The target is a DUF1249 domain-containing protein from Gammaproteobacteria, possibly a single domain of it.

Target sequence: MRYTNLSASIPLPEPKTFAGLMEIYETNYINIRRLCGNINLLDEWVISQVQTGLDLHLRIIERAKYTLTLKLTYQFTDGSEQRIDEYPDLLVRVYFDAKQAEVLQVFSSQQPSRVDYRQRLRKKWYDNRFLYKWLKYCLNEGHNFHKVS

Its site is rich in aromatic side chains. Helices supply Y126, F130, W134 and Y137 alongside the polar D127, R129, K133, K136, N140 and E141. Strands add Y74, F76, Y87, L90 and V106, and loops add T52, L54 and P88.

The starting binder is a 94-residue minibinder: GIDDVDEDEVEELLDIVDNHGFDGAWMPAAQRVSNAERLEAVLQIFLAVAERRGDDDEAEIIREMLDEIDFDDVDEDEADYLYFRLFTRIRRRR

The predicted pose of the binder on its target:
Amino acid sequence: MRYTNLSASIPLPEPKTFAGLMEIYETNYINIRRLCGNINLLDEWVISQVQTGLDLHLRIIERAKYTLTLKLTYQFTDGSEQRIDEYPDLLVRVYFDAKQAEVLQVFSSQQPSRVDYRQRLRKKWYDNRFLYKWLKYCLNEGHNFHKVS
Amino acid sequence: GIDDVDEDEVEELLDIVDNHGFDGAWMPAAQRVSNAERLEAVLQIFLAVAERRGDDDEAEIIREMLDEIDFDDVDEDEADYLYFRLFTRIRRRR
């Protein structure tokens, strides 16, 4: 039995070019819309529950007229310490007019923003390719925020 | 197997996992999982590190995944899916 044998497969974005990056941004927007529907109508914190998987948390960090910034994470409780860890630790911005979504920040030990343009493009490509994979996983697990539970 | 991946990438991943554990390697390793061969290489690296560190619960989960997967039958989308499934299985045990 194939784990990803869902009928709604989206083609992989082209690697490491500006055009490929724009295709990833557009594909990530499409997958966010598949997961969320009209994201402007969602509460600041919503949870998608599935029968056999972990709960998926959507948290809206910032709303603006033409953009929205969010996190889409699993949350884990460290039992005896009662801490909540989030994974993946990404900040994502949605651009409604451009129909694109991009990773703004990965919360880890990263190089300063002074790296040259080609290194910044490569980092953007890898970060947004990770978001692409994460969104597909969430969709394949059956998550959505159109109908909670 | 592991012989099919870039040795510089293998060394980098080993350093990340050795210094920061599976949680610190999760996102960098996902970027390297692009097909069945690379998925298998990443799992073998994580297993080797878990065994060396004595992380028995993580090693057991990784061994179970390696036994369950028919790598000849895994395409690129399935490789990504199985990788994230590993992460969730490990985190559920904690």

It meets the target mainly through helix 2 (W26, M27, A30, Q31) and helix 5 (D77 to R92). All structures and outcomes here reflect a computed view of the interface, and none is a laboratory measurement.

The first design combines Q31K and S34D and is predicted to be severely damaging relative to the start. The binder's Q31 originally rests against target Y126 and makes a backbone hydrogen bond with R129, while its loop residue S34 only grazes target R129 and K133. The variant has no reliable placement, so neither new charge can be singled out.

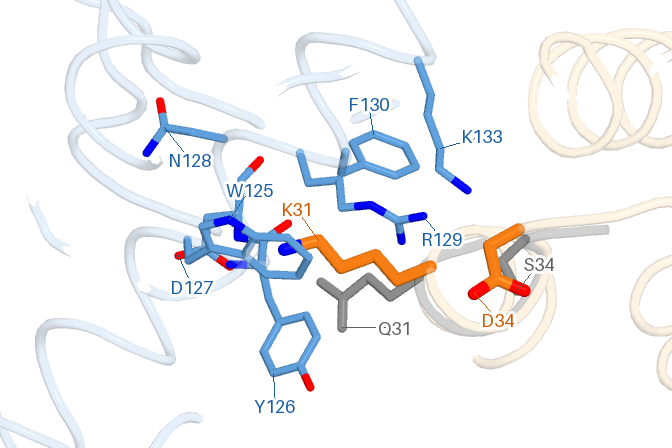
Q31K and S34D are overlaid on the earlier pose, with old side chains gray, new ones orange and target residues, including Y126, R129 and K133, blue. In every panel, a dashed line is a polar contact in that particular model; the text counts only contacts that most of the models share.

A30G with D73Y underperforms the start badly in silico. The binder's A30 sits against target F130, whereas its D73 has no lasting contact. Glycine removes that methyl group and may loosen helix 2, though no dependable pose confirms this.

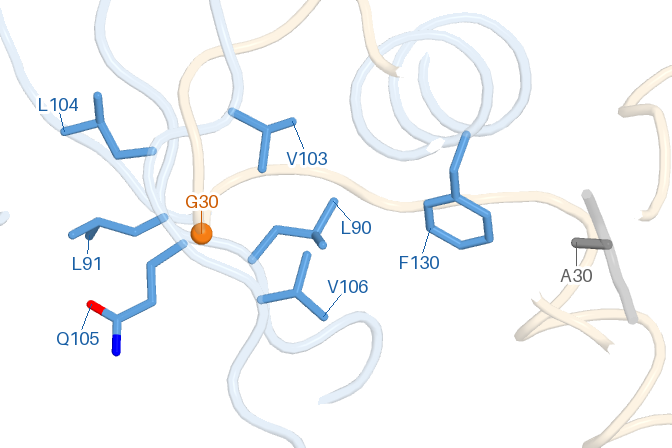
A30G is superimposed on the earlier pose near target L90, V106 and F130.

W26M with F84Y is expected to hurt greatly. In the start, binder W26 lies against target Y87, P88 and W134, and binder F84 nestles among F130, K133, W134 and Y137. Losing the broad indole or burying a hydroxyl could each explain why the model cannot place this variant.

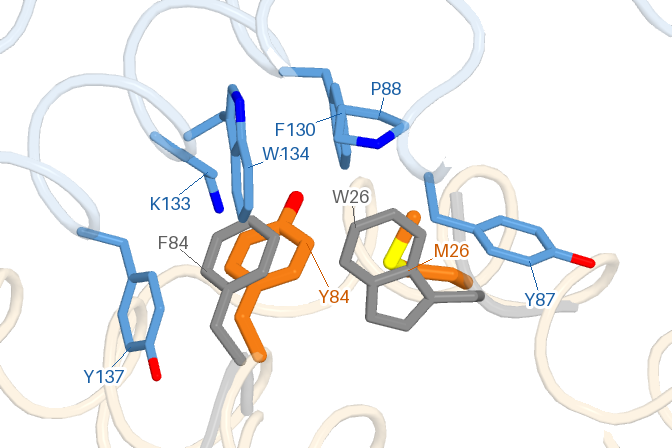
W26M and F84Y appear on the earlier pose with target Y87, P88, F130 and W134.

M27F with R91F is less likely to bind than the start, by the model. Binder F27 keeps target V106 and F130 but trades L90 for D127, a carboxylate with which it cannot hydrogen-bond. Binder F91 keeps target F76 and adds Y87, yet the pose shifts and the binder's F87 loses F76. The new packing may simply displace better packing.

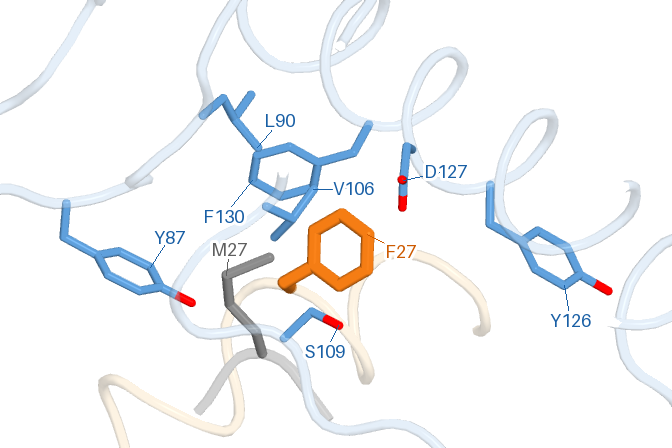
M27F is shown with target L90, V106, D127 and F130.

Pairing D73N with F84W is predicted to be highly damaging. No trustworthy complex emerges. Since binder position 73 makes no steady contact, the likelier cause is that tryptophan fits poorly among target F130, K133, W134 and Y137.

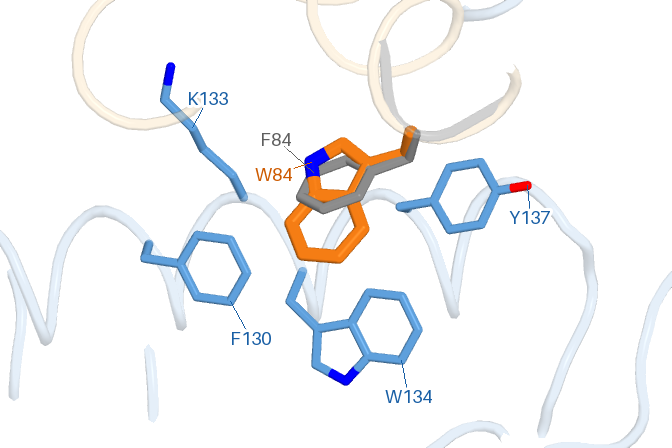
F84W is laid onto the earlier pose among target F130, K133, W134 and Y137.

With A30G and R91L, the design is far less likely to bind, by the model. The substitutions trim side chains that touch target F130 and F76 respectively. Both binder helices may lose support, but the pose is too uncertain to tell.

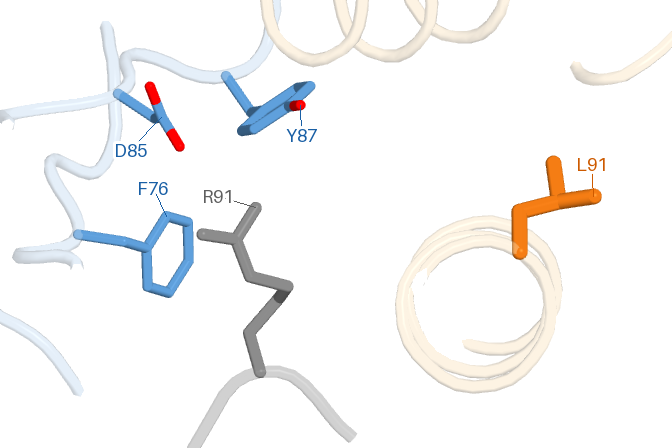
R91L is overlaid on the earlier pose beside target F76, D85 and Y87.

D23E plus F84Y strongly underperforms the start in silico. Binder D23 originally touches target Y87, and glutamate lengthens it without changing its charge. Both designs containing F84Y lack a credible pose, which suggests, without isolating it, that the hydroxyl is unwelcome in the target's aromatic cluster.

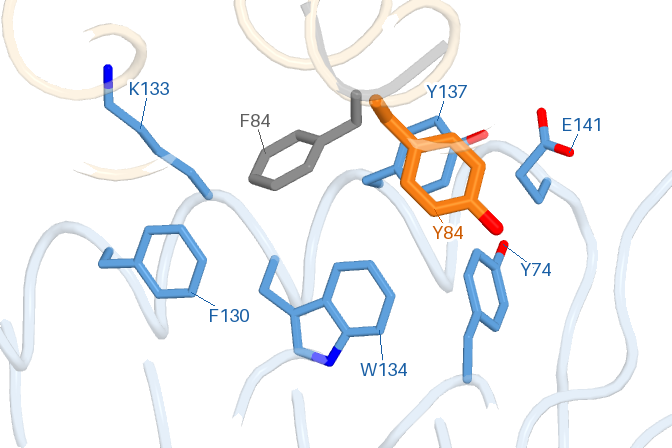
F84Y is set on the earlier pose with target Y74, F130, W134 and Y137.

Severe damage is predicted for Q31V with L82Y. Binder L82 has no persistent contact, while Q31 engages target Y126 and R129. Valine is shorter and less suited to a helix, and tyrosine might disturb the binder's own packing, but the unresolved complex leaves both possibilities open.

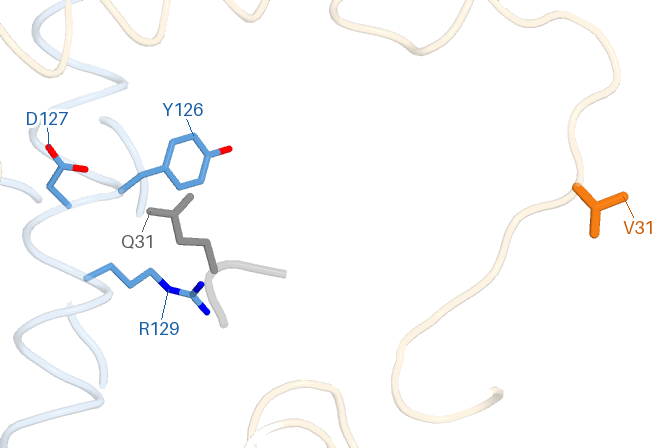
Q31V is superimposed on the earlier pose near target Y126, D127 and R129.

Q31M with F84S is expected to hurt. Binder S84 makes no steady contact, and in a different pose M31 takes over the former partners of F84: target F130, K133, W134 and Y137. This patch appears to attract a hydrophobic side chain, although the rearrangement does not match the start.

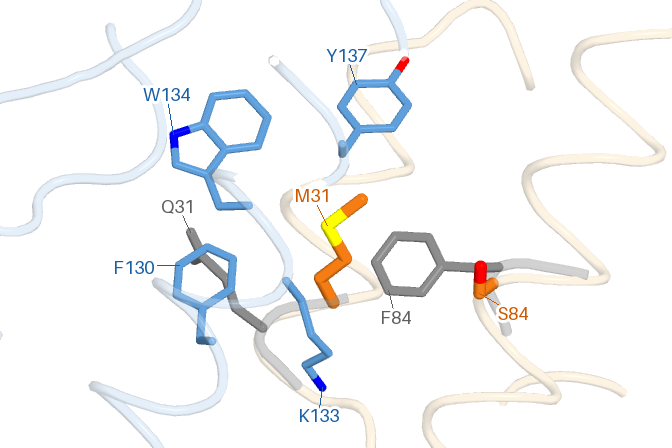
Q31M and F84S are shown with target F130, K133, W134 and Y137, the old binder laid onto the new pose.

Combining Q31K and R91L underperforms by a wide margin in silico. Binder K31 gives up target Y126 and R129. Binder L91 holds target F76 and reaches L54, but the pose shifts and the binder's F87 again loses F76. The added hydrophobic contact seems insufficient to offset these losses.

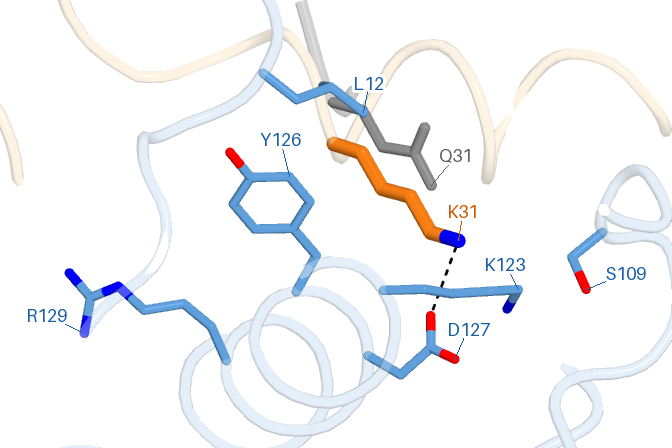
Q31K is shown near target K123, Y126, D127 and R129.

S34L with E76V is predicted to be damaging. Both original residues merely brush the target, and neither replacement engages it, so the effect looks indirect. As the pose shifts, binder G24, Q31 and R32 gain contacts, but W26 loses target Y87 and W134, and M27 loses L90. That lost packing plausibly matters more.

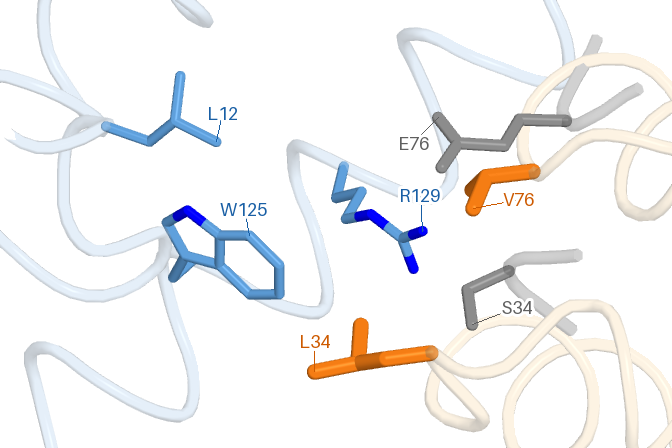
S34L and E76V appear with target L12, W125 and R129.

The model makes A30I with L82D less likely to bind than the start. The binder adopts a different pose, where I30 only skims target F130 and lacks alanine's backbone hydrogen bond to K133. Binder D82 stays off the interface. Together with the glycine designs, this suggests that alanine is a good size for position 30.

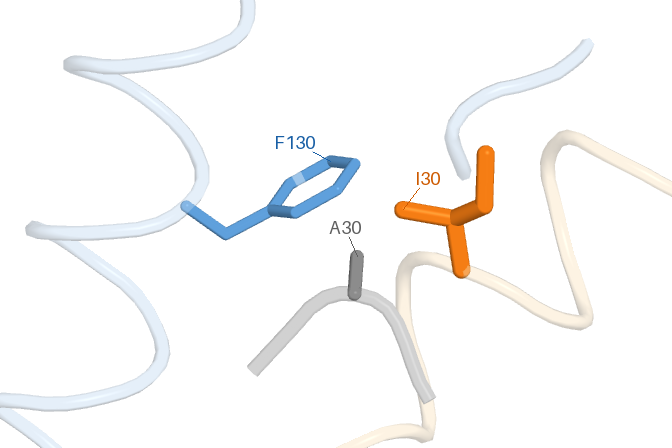
A30I is shown beside target F130.

L82V with F84T is expected to hurt severely. Threonine is small and polar, probably a poor replacement for a ring seated among target F130, W134 and Y137. No convincing pose forms, and a contribution from L82V cannot be excluded.

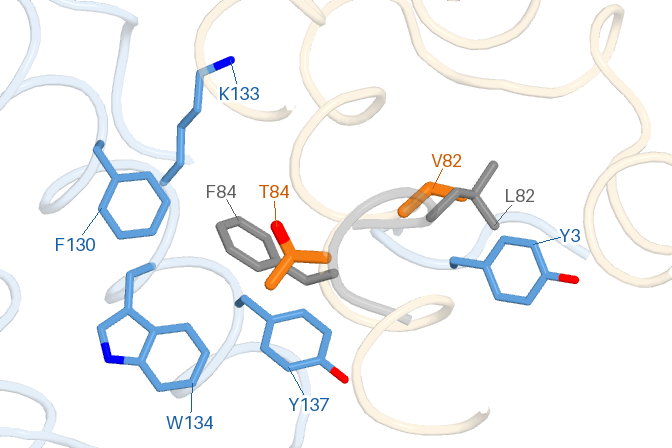
F84T and L82V are overlaid on the earlier pose with target Y3, F130, W134 and Y137.

D77E with Y81N outperforms the start in silico. On binder helix 5, position 77 exchanges a salt bridge with target K136 for a hydrogen bond to N140. Binder N81 gives up the tyrosine's contacts with target Y3 and E141, keeps Y137 and N140, and also hydrogen-bonds to N140. The pose shifts, and binder W26 loses target W134. A compact amide may suit this polar edge, though neither substitution is tested alone. Both carry forward into the best design so far.

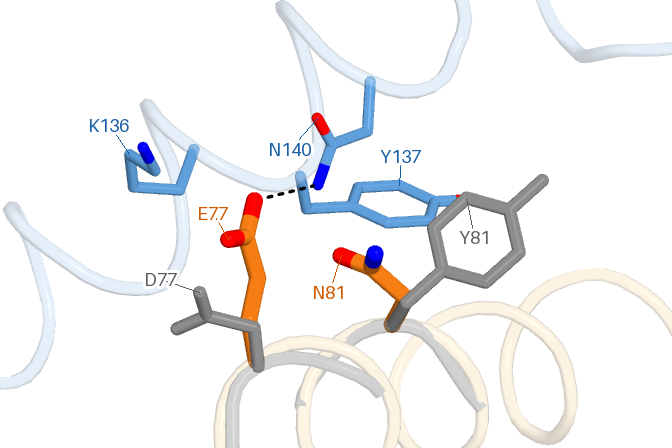
Y81N and D77E are shown with target K136, Y137 and N140, the old binder laid onto the new pose.

Adding M27Y and R32Y is predicted to be advantageous over the best design so far. Binder Y27 keeps methionine's contacts with target L90 and F130, reaches V106 and hydrogen-bonds to D127, which the earlier phenylalanine could not do. In the adjusted pose, binder W26 picks up target P88 and W134. Position 32 makes no steady contact before or after, so Y27 is the more plausible contributor, though this is unproven. Both substitutions are kept.

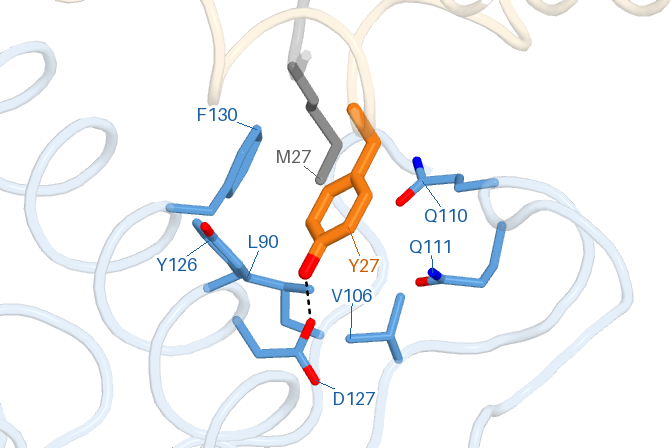
M27Y appears among target L90, V106, D127 and F130.

L13F with D23S underperforms the best design so far in silico. Binder position 13, in helix 1, stays out of contact, and position 23 grazes target Y87 with either side chain. The pose shifts and binder R92 loses its hydrogen bond to the backbone of target T52, but the substituted residues' own contacts do not explain the result.

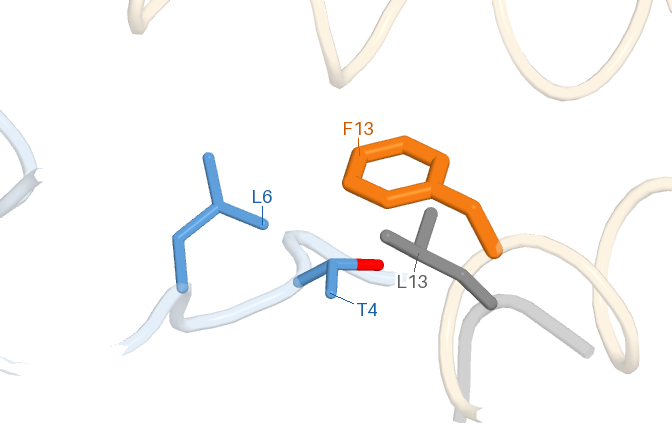
L13F is shown with target T4 and L6.

The best design overall carries M27Y, R32Y, D77E and Y81N. Its interface is confidently predicted, and it greatly outperforms the start in silico.

Final sequence: GIDDVDEDEVEELLDIVDNHGFDGAWYPAAQYVSNAERLEAVLQIFLAVAERRGDDDEAEIIREMLDEIDFDDVDEEEADNLYFRLFTRIRRRR

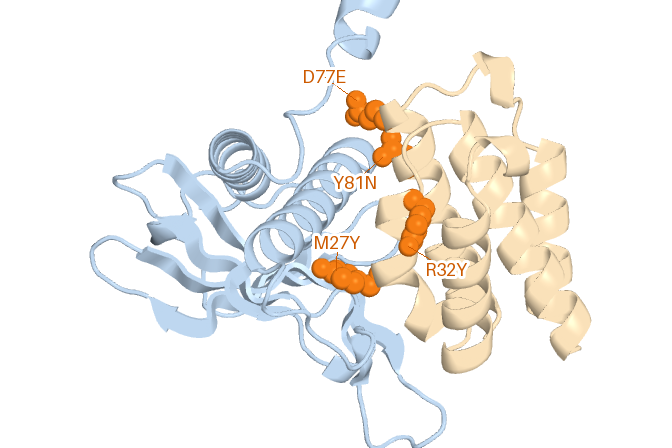
The whole final complex shows the target in pale blue and the binder in pale orange, with M27Y, R32Y, D77E and Y81N as orange spheres.

For this target, the predictions favor an aromatic center with well-matched polar edges. On binder helix 2, that means W26 against target Y87, P88 and W134, a tyrosine at 27 that covers L90, V106 and F130 while bonding to D127, a small alanine at 30, and glutamine at 31 beside Y126. On helix 5, they favor phenylalanine at 84 in the target's helical aromatic cluster, another at 87 against F76 and Y87, and a compact amide at 81 near Y137 and N140. Around these, binder D80 and R85 form salt bridges with target K133 and E141, binder R91 lies against target F76, and binder V33 and R92 hydrogen-bond to target K133 and T52.

The predictions disfavor designs that replace binder W26, A30, Q31, F84 or R91, or that put hydrophobic residues at the peripheral positions 34 and 76. Because every substitution comes paired with another, each single-position preference remains an inference, best supported for keeping F84 and Q31.